The surface our binder covers is a patchwork of loops, helical turns and a little strand, with charged side chains scattered among hydrophobic ones. It belongs to a thioredoxin-like fold domain-containing protein from Planctomycetota, and we may be looking at just one domain of it. The binder is an antibody Fv. All the structures and changes in binding here are computed, and none is measured.

The target sequence: MIIEIFGKQDCKLCESAKKKITHFLQKWDVKGNVQVVFRDMETEEGAAEGDFFDVFEIPSVLLKEDRDSVVARWDGQAPPSDELQRRLCA

The starting antibody: VH: DVQLQESGPGLVKPSQSLSLTCTVTGYSLTRNAYANWIRQFPGNKLEWMGYITSKGTTEYNPSLKSRISITRDTSKNQFFLQLNSVTTEDTATYYCAIMSVLGNYWGQGTLVTVSA VL: DIVLTQSPTIMSVSPGEKVTLTCSASSSVLPAYMYWYQQKPGSSPKVWIYSAFSLASGVPARFSGSGSGTSYSLTISSMEAEDAASYFCLQSNEVPWTFGGGTKLELK

Antibody residues carry H: or L: for the heavy or light chain, numbered sequentially along each, and target residues have no prefix. Each round modifies the template, meaning the best design so far, and is compared with it.

We begin in CDR-L1. As a result of L:L30F, predicted affinity holds. Leucine only grazes G76 and Q77, whereas phenylalanine rests against Q77. There seems to be room for a ring but little reward, so we keep the template.

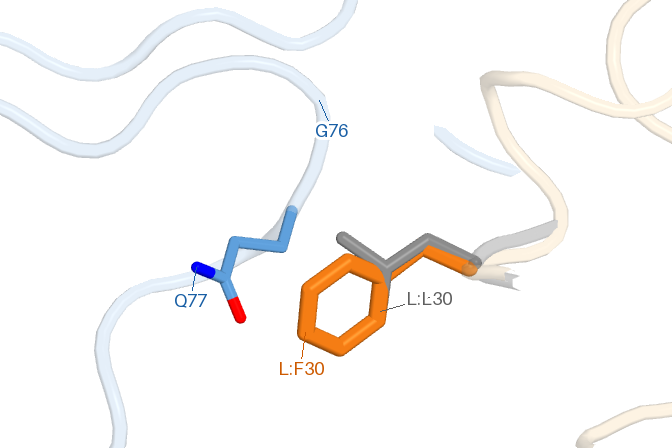
L:L30F near G76 and Q77, with the old side chain gray, the new one orange and target residues blue. In every panel, a dashed line is a polar contact in that particular model; the text goes by what most predictions agree on, which may be fewer bonds.

The H:A33L variant, in CDR-H1, probably binds about equally well, according to the prediction. Like alanine, leucine only brushes F56. H:N32 gains a backbone hydrogen bond to D51, while H:Y34 loses its bond to E57 and H:T53 leaves F56. These shifts may cancel, and alanine stays.

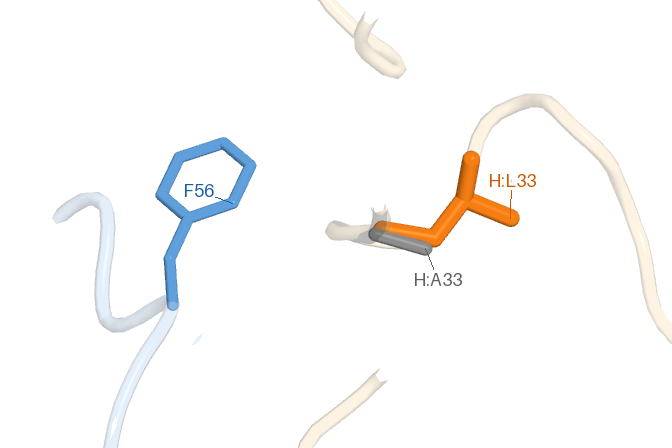
H:A33L beside F56.

The bottom line on H:L102S, in CDR-H3, is much poorer predicted binding. Leucine lies against E42, and with serine the complex cannot be placed reliably. Even glutamate has a hydrocarbon stem, and a small polar side chain is presumably a poor cover for it.

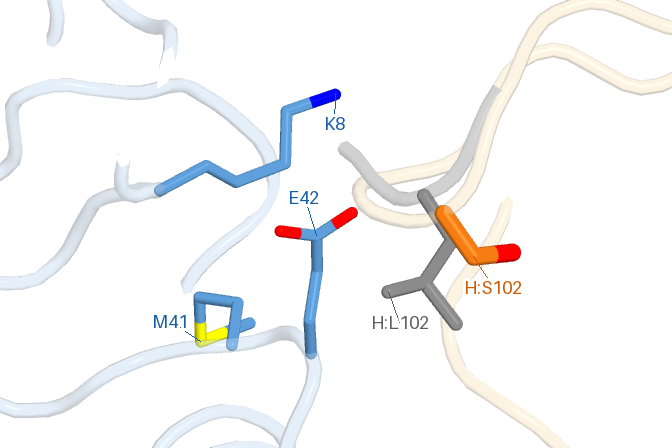
H:L102S overlaid on the template's pose, with K8, M41 and E42.

Back in CDR-H1, computed binding strength for H:R31K seems level with the template. Arginine forms a salt bridge with D51; lysine hardly reaches it, though H:N32 picks up a backbone hydrogen bond there. The bridge may be dispensable, but with no gain we keep arginine.

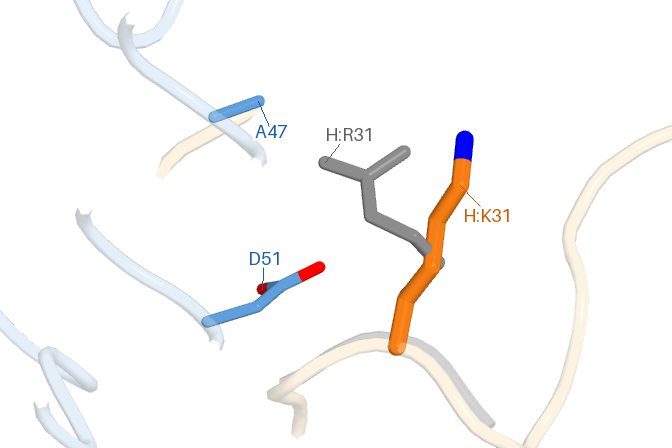
H:R31K with A47 and D51.

After H:S54Y in CDR-H2 and L:P31E in CDR-L1, the binder is expected to hold the target more loosely. Serine only skims F56, while tyrosine packs against it and hydrogen-bonds to D54 and the D51 backbone. Glutamate, like proline, sits on L13, and H:N32 loses its bond to the G50 backbone. A charge beside leucine or a crowded heavy chain could be the cost, but the pair cannot tell us which.

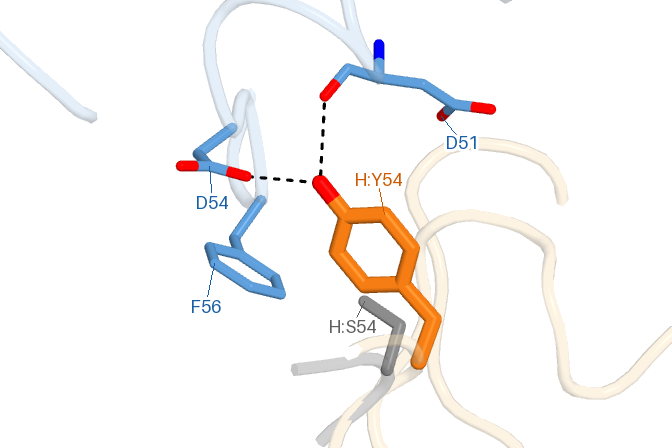
H:S54Y with D51, D54 and F56.

In the L:P31R variant, modelled recognition of the target is far poorer. Proline's contact with L13 gives way to a complex with no dependable pose. My inference is that a compact, rigid, nonpolar ring suits this leucine better than a long charged chain does.

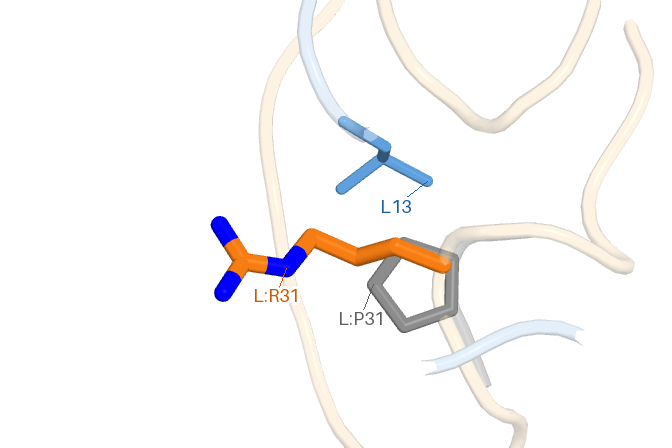
L:P31R beside L13.

Now to CDR-L2. As a result of L:S51F and L:S54N, predicted affinity increases. At L:51, a serine that scarcely meets L13 and I58 becomes a ring packed on I58. At L:54, serine's hydrogen bonds to the D10 and K12 backbone give way to light contact with D10, C11 and K12.

Around them, L:Y50 gains a hydrogen bond to K8 and H:N32 one to D51, while H:V101 loses its bond to K8 and L:F53 leaves K12. Covering the hydrophobic I58 is a plausible source of the gain, though neither substitution is tested alone. Both enter the template.

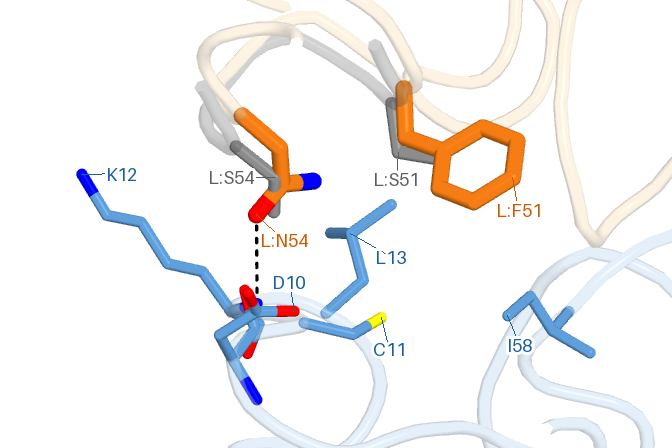
L:S51F and L:S54N with D10, C11, K12, L13 and I58.

The variant with H:M99I in CDR-H3 and L:F53S in CDR-L2 probably binds better still, the modelling suggests. Neither residue at H:99 touches the target consistently. At L:53, phenylalanine's packing on L13 is exchanged for a backbone hydrogen bond to K12, and L:F51 now reaches C11 and L13. Perhaps removing one ring lets its neighbour settle, although H:I99 could help indirectly. We carry both forward.

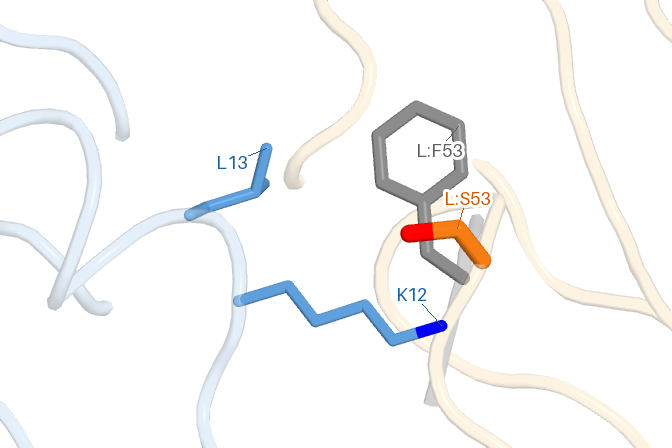
L:F53S with K12 and L13.

The bottom line on H:Y34R with L:A32S, one in each CDR1, is a large drop in predicted binding. Arginine keeps tyrosine's contact with F56 and turns its hydrogen bond to E57 into a salt bridge. Serine rests on G76 as alanine does, adding hydrogen bonds to the I58 and G76 backbone. However, L:F51 loses C11 and L13, and H:N32 loses G50. The new polar contacts apparently fail to repay what is disturbed.

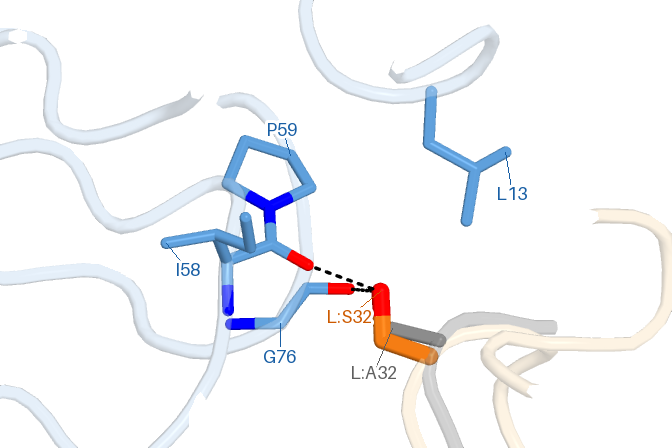
L:A32S with L13, I58, P59 and G76.

Computed binding strength for H:T53V with L:F51Y, one in each CDR2, seems far lower than the template's. Valine still meets F56, and tyrosine still covers C11, L13 and I58. H:V101 regains its bond to K8, but L:Y50 loses its own, H:K55 loses its bond to the D51 backbone, and H:L102 leaves M41. A hydroxyl may be unwelcome on that hydrophobic patch, or threonine's may be missed; the contacts do not settle it.

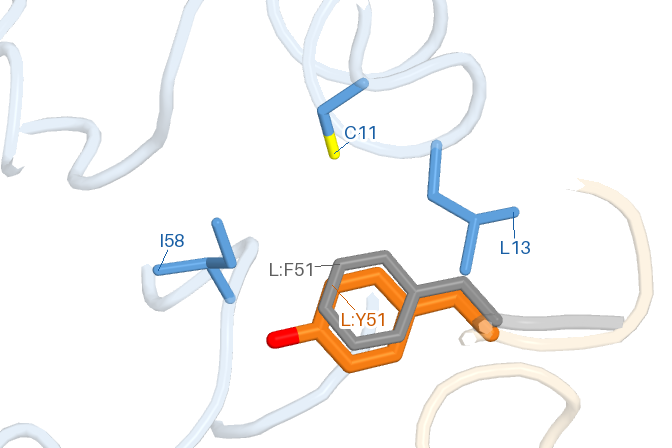
L:F51Y with C11, L13 and I58.

After L:L30T, the binder is predicted to grip more loosely. In this template leucine packs on Q77, whereas the shorter threonine only grazes G76 and Q77. Since phenylalanine is tolerated here, the position seems to want a nonpolar side chain with enough reach.

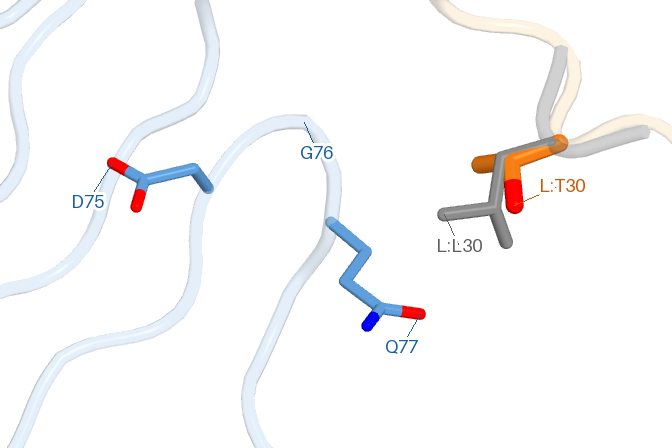
L:L30T with D75, G76 and Q77.

With H:N32Y in CDR-H1 and L:P31W, modelled recognition is much poorer. Asparagine hydrogen-bonds to the G50 and V55 backbone, bonds to D51 through its own backbone, and packs on D51 and F56; proline sits on L13. With the two aromatics, no trustworthy pose emerges. Either could be too bulky, and tyrosine cannot reproduce the bonding of a small amide.

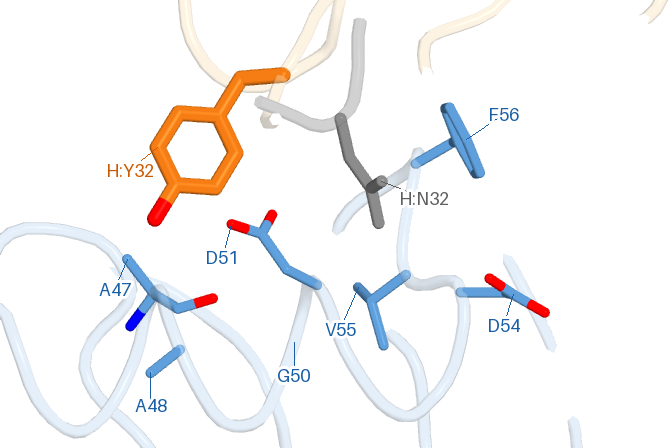
H:N32Y overlaid on the template's pose, with A47, G50, D51, D54, V55 and F56.

As a result of L:Y33R, in CDR-L1, predicted affinity increases. Tyrosine packs on E57 and G76 and hydrogen-bonds to the D75 backbone. Arginine keeps that bond and forms a salt bridge with E57. Although H:Y34 gives up its bond to E57, H:N32 gains one to the D51 backbone and H:K55 packs on F56. Pairing the glutamate's charge while preserving the backbone bond likely explains the gain, and this becomes our template.

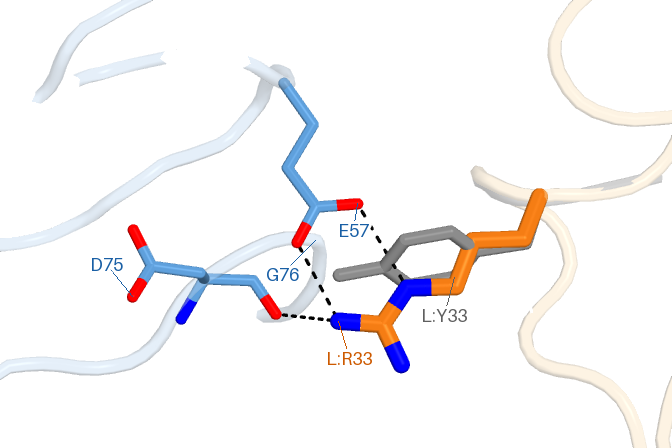
L:Y33R with E57, D75 and G76.

The variant with H:V101I in CDR-H3 and L:Y50W in the framework probably binds worse, by the calculation. Isoleucine keeps valine's contacts with M41, F56, E57 and I58, adding V55 and a backbone bond to K8. Tryptophan spreads across K8, D10 and C11 but lacks tyrosine's hydrogen bond to K8. Meanwhile, H:L102 leaves M41 and L:N54 loses a bond to the D10 backbone. The extra bulk may be displacing neighbours.

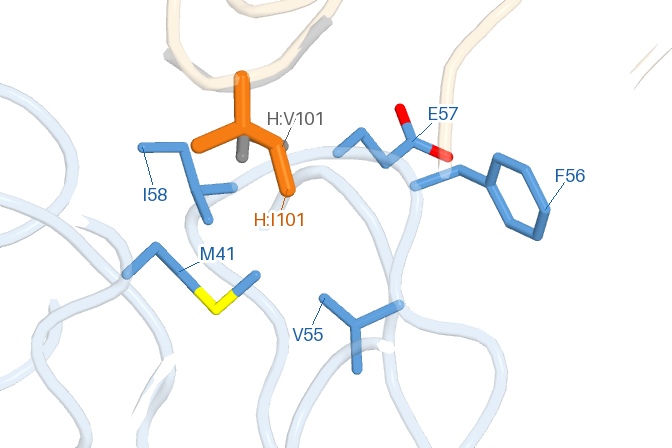
H:V101I with M41, V55, F56, E57 and I58.

The bottom line on L:L30A with L:F51R is far poorer predicted binding. Leucine packs on Q77 and phenylalanine on C11, L13 and I58, but the variant has no reliable pose. Alanine is probably too short, and arginine brings charge to a hydrophobic patch. We cannot divide the blame.

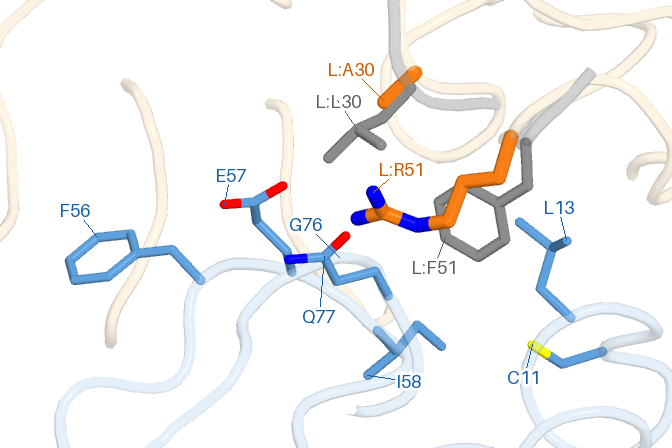
L:L30A and L:F51R with C11, L13, I58, G76 and Q77.

Computed binding strength for H:K55R in CDR-H2 with H:L102V seems level with the template. Arginine preserves lysine's salt bridge to D54 and bond to the D51 backbone, but not its packing on F56. Valine, like leucine, covers M41 and E42. Set beside the serine result, this suggests that nonpolar character matters more than exact length at H:102. The template stays.

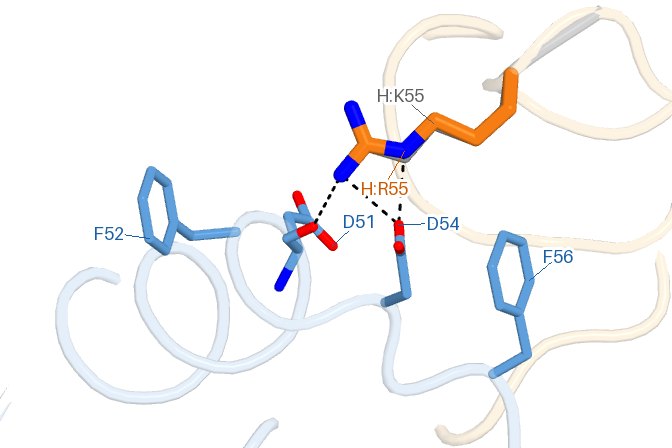
H:K55R with D51, D54 and F56.

After H:S54F, the binder is expected to hold on far more loosely. The ring packs on F56, which serine only skims. Yet H:N32 and H:K55 both lose hydrogen bonds to the D51 backbone, and H:K55 comes off F56. As tyrosine may have done here, the ring seems to win a contact at its neighbours' expense.

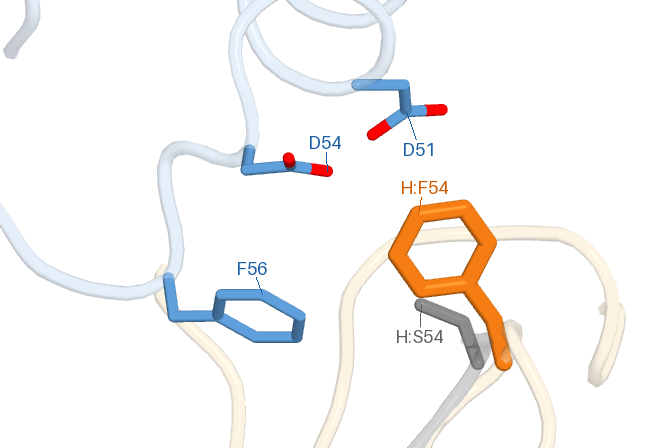
H:S54F with D51, D54 and F56.

The best design, then, carries H:M99I, L:Y33R, L:S51F, L:F53S and L:S54N. It is predicted to bind far better than the start, with a confidently modelled interface.

Its sequence: VH: DVQLQESGPGLVKPSQSLSLTCTVTGYSLTRNAYANWIRQFPGNKLEWMGYITSKGTTEYNPSLKSRISITRDTSKNQFFLQLNSVTTEDTATYYCAIISVLGNYWGQGTLVTVSA VL: DIVLTQSPTIMSVSPGEKVTLTCSASSSVLPARMYWYQQKPGSSPKVWIYFASNLASGVPARFSGSGSGTSYSLTISSMEAEDAASYFCLQSNEVPWTFGGGTKLELK

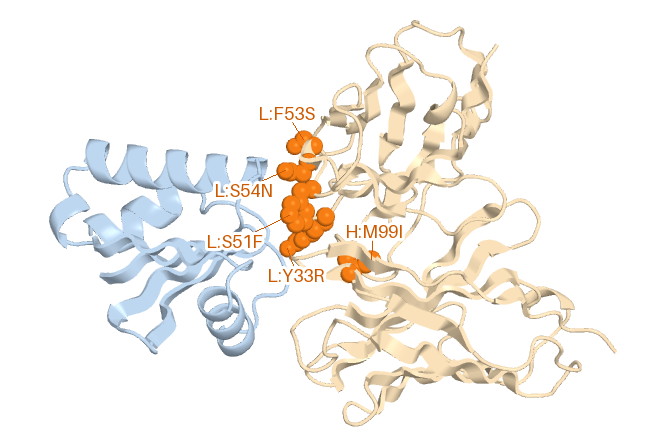
The final complex, with the target pale blue, the binder pale orange and side chains that differ from the start as orange spheres.

So what does this target want? The predictions favor nonpolar cover: phenylalanine at L:51 over C11, L13 and I58, proline at L:31 on L13, valine at H:101 among M41, F56 and I58, an aliphatic side chain at H:102, and leucine or phenylalanine at L:30. They favor arginine at L:33 for E57 and a positive charge at H:55 for D54. The best design also retains tyrosines at H:34 and L:50, and uses small polar residues at H:32, L:53 and L:54 to meet the target's backbone.

The predictions argue against serine at H:102, threonine at L:30, arginine at L:31 and an aromatic ring at H:54. On evidence from paired substitutions only, they also discourage polar or charged groups at L:51 and extra bulk at H:32. Above all, they favor new contacts that leave the neighbouring packing and hydrogen bonds largely in place.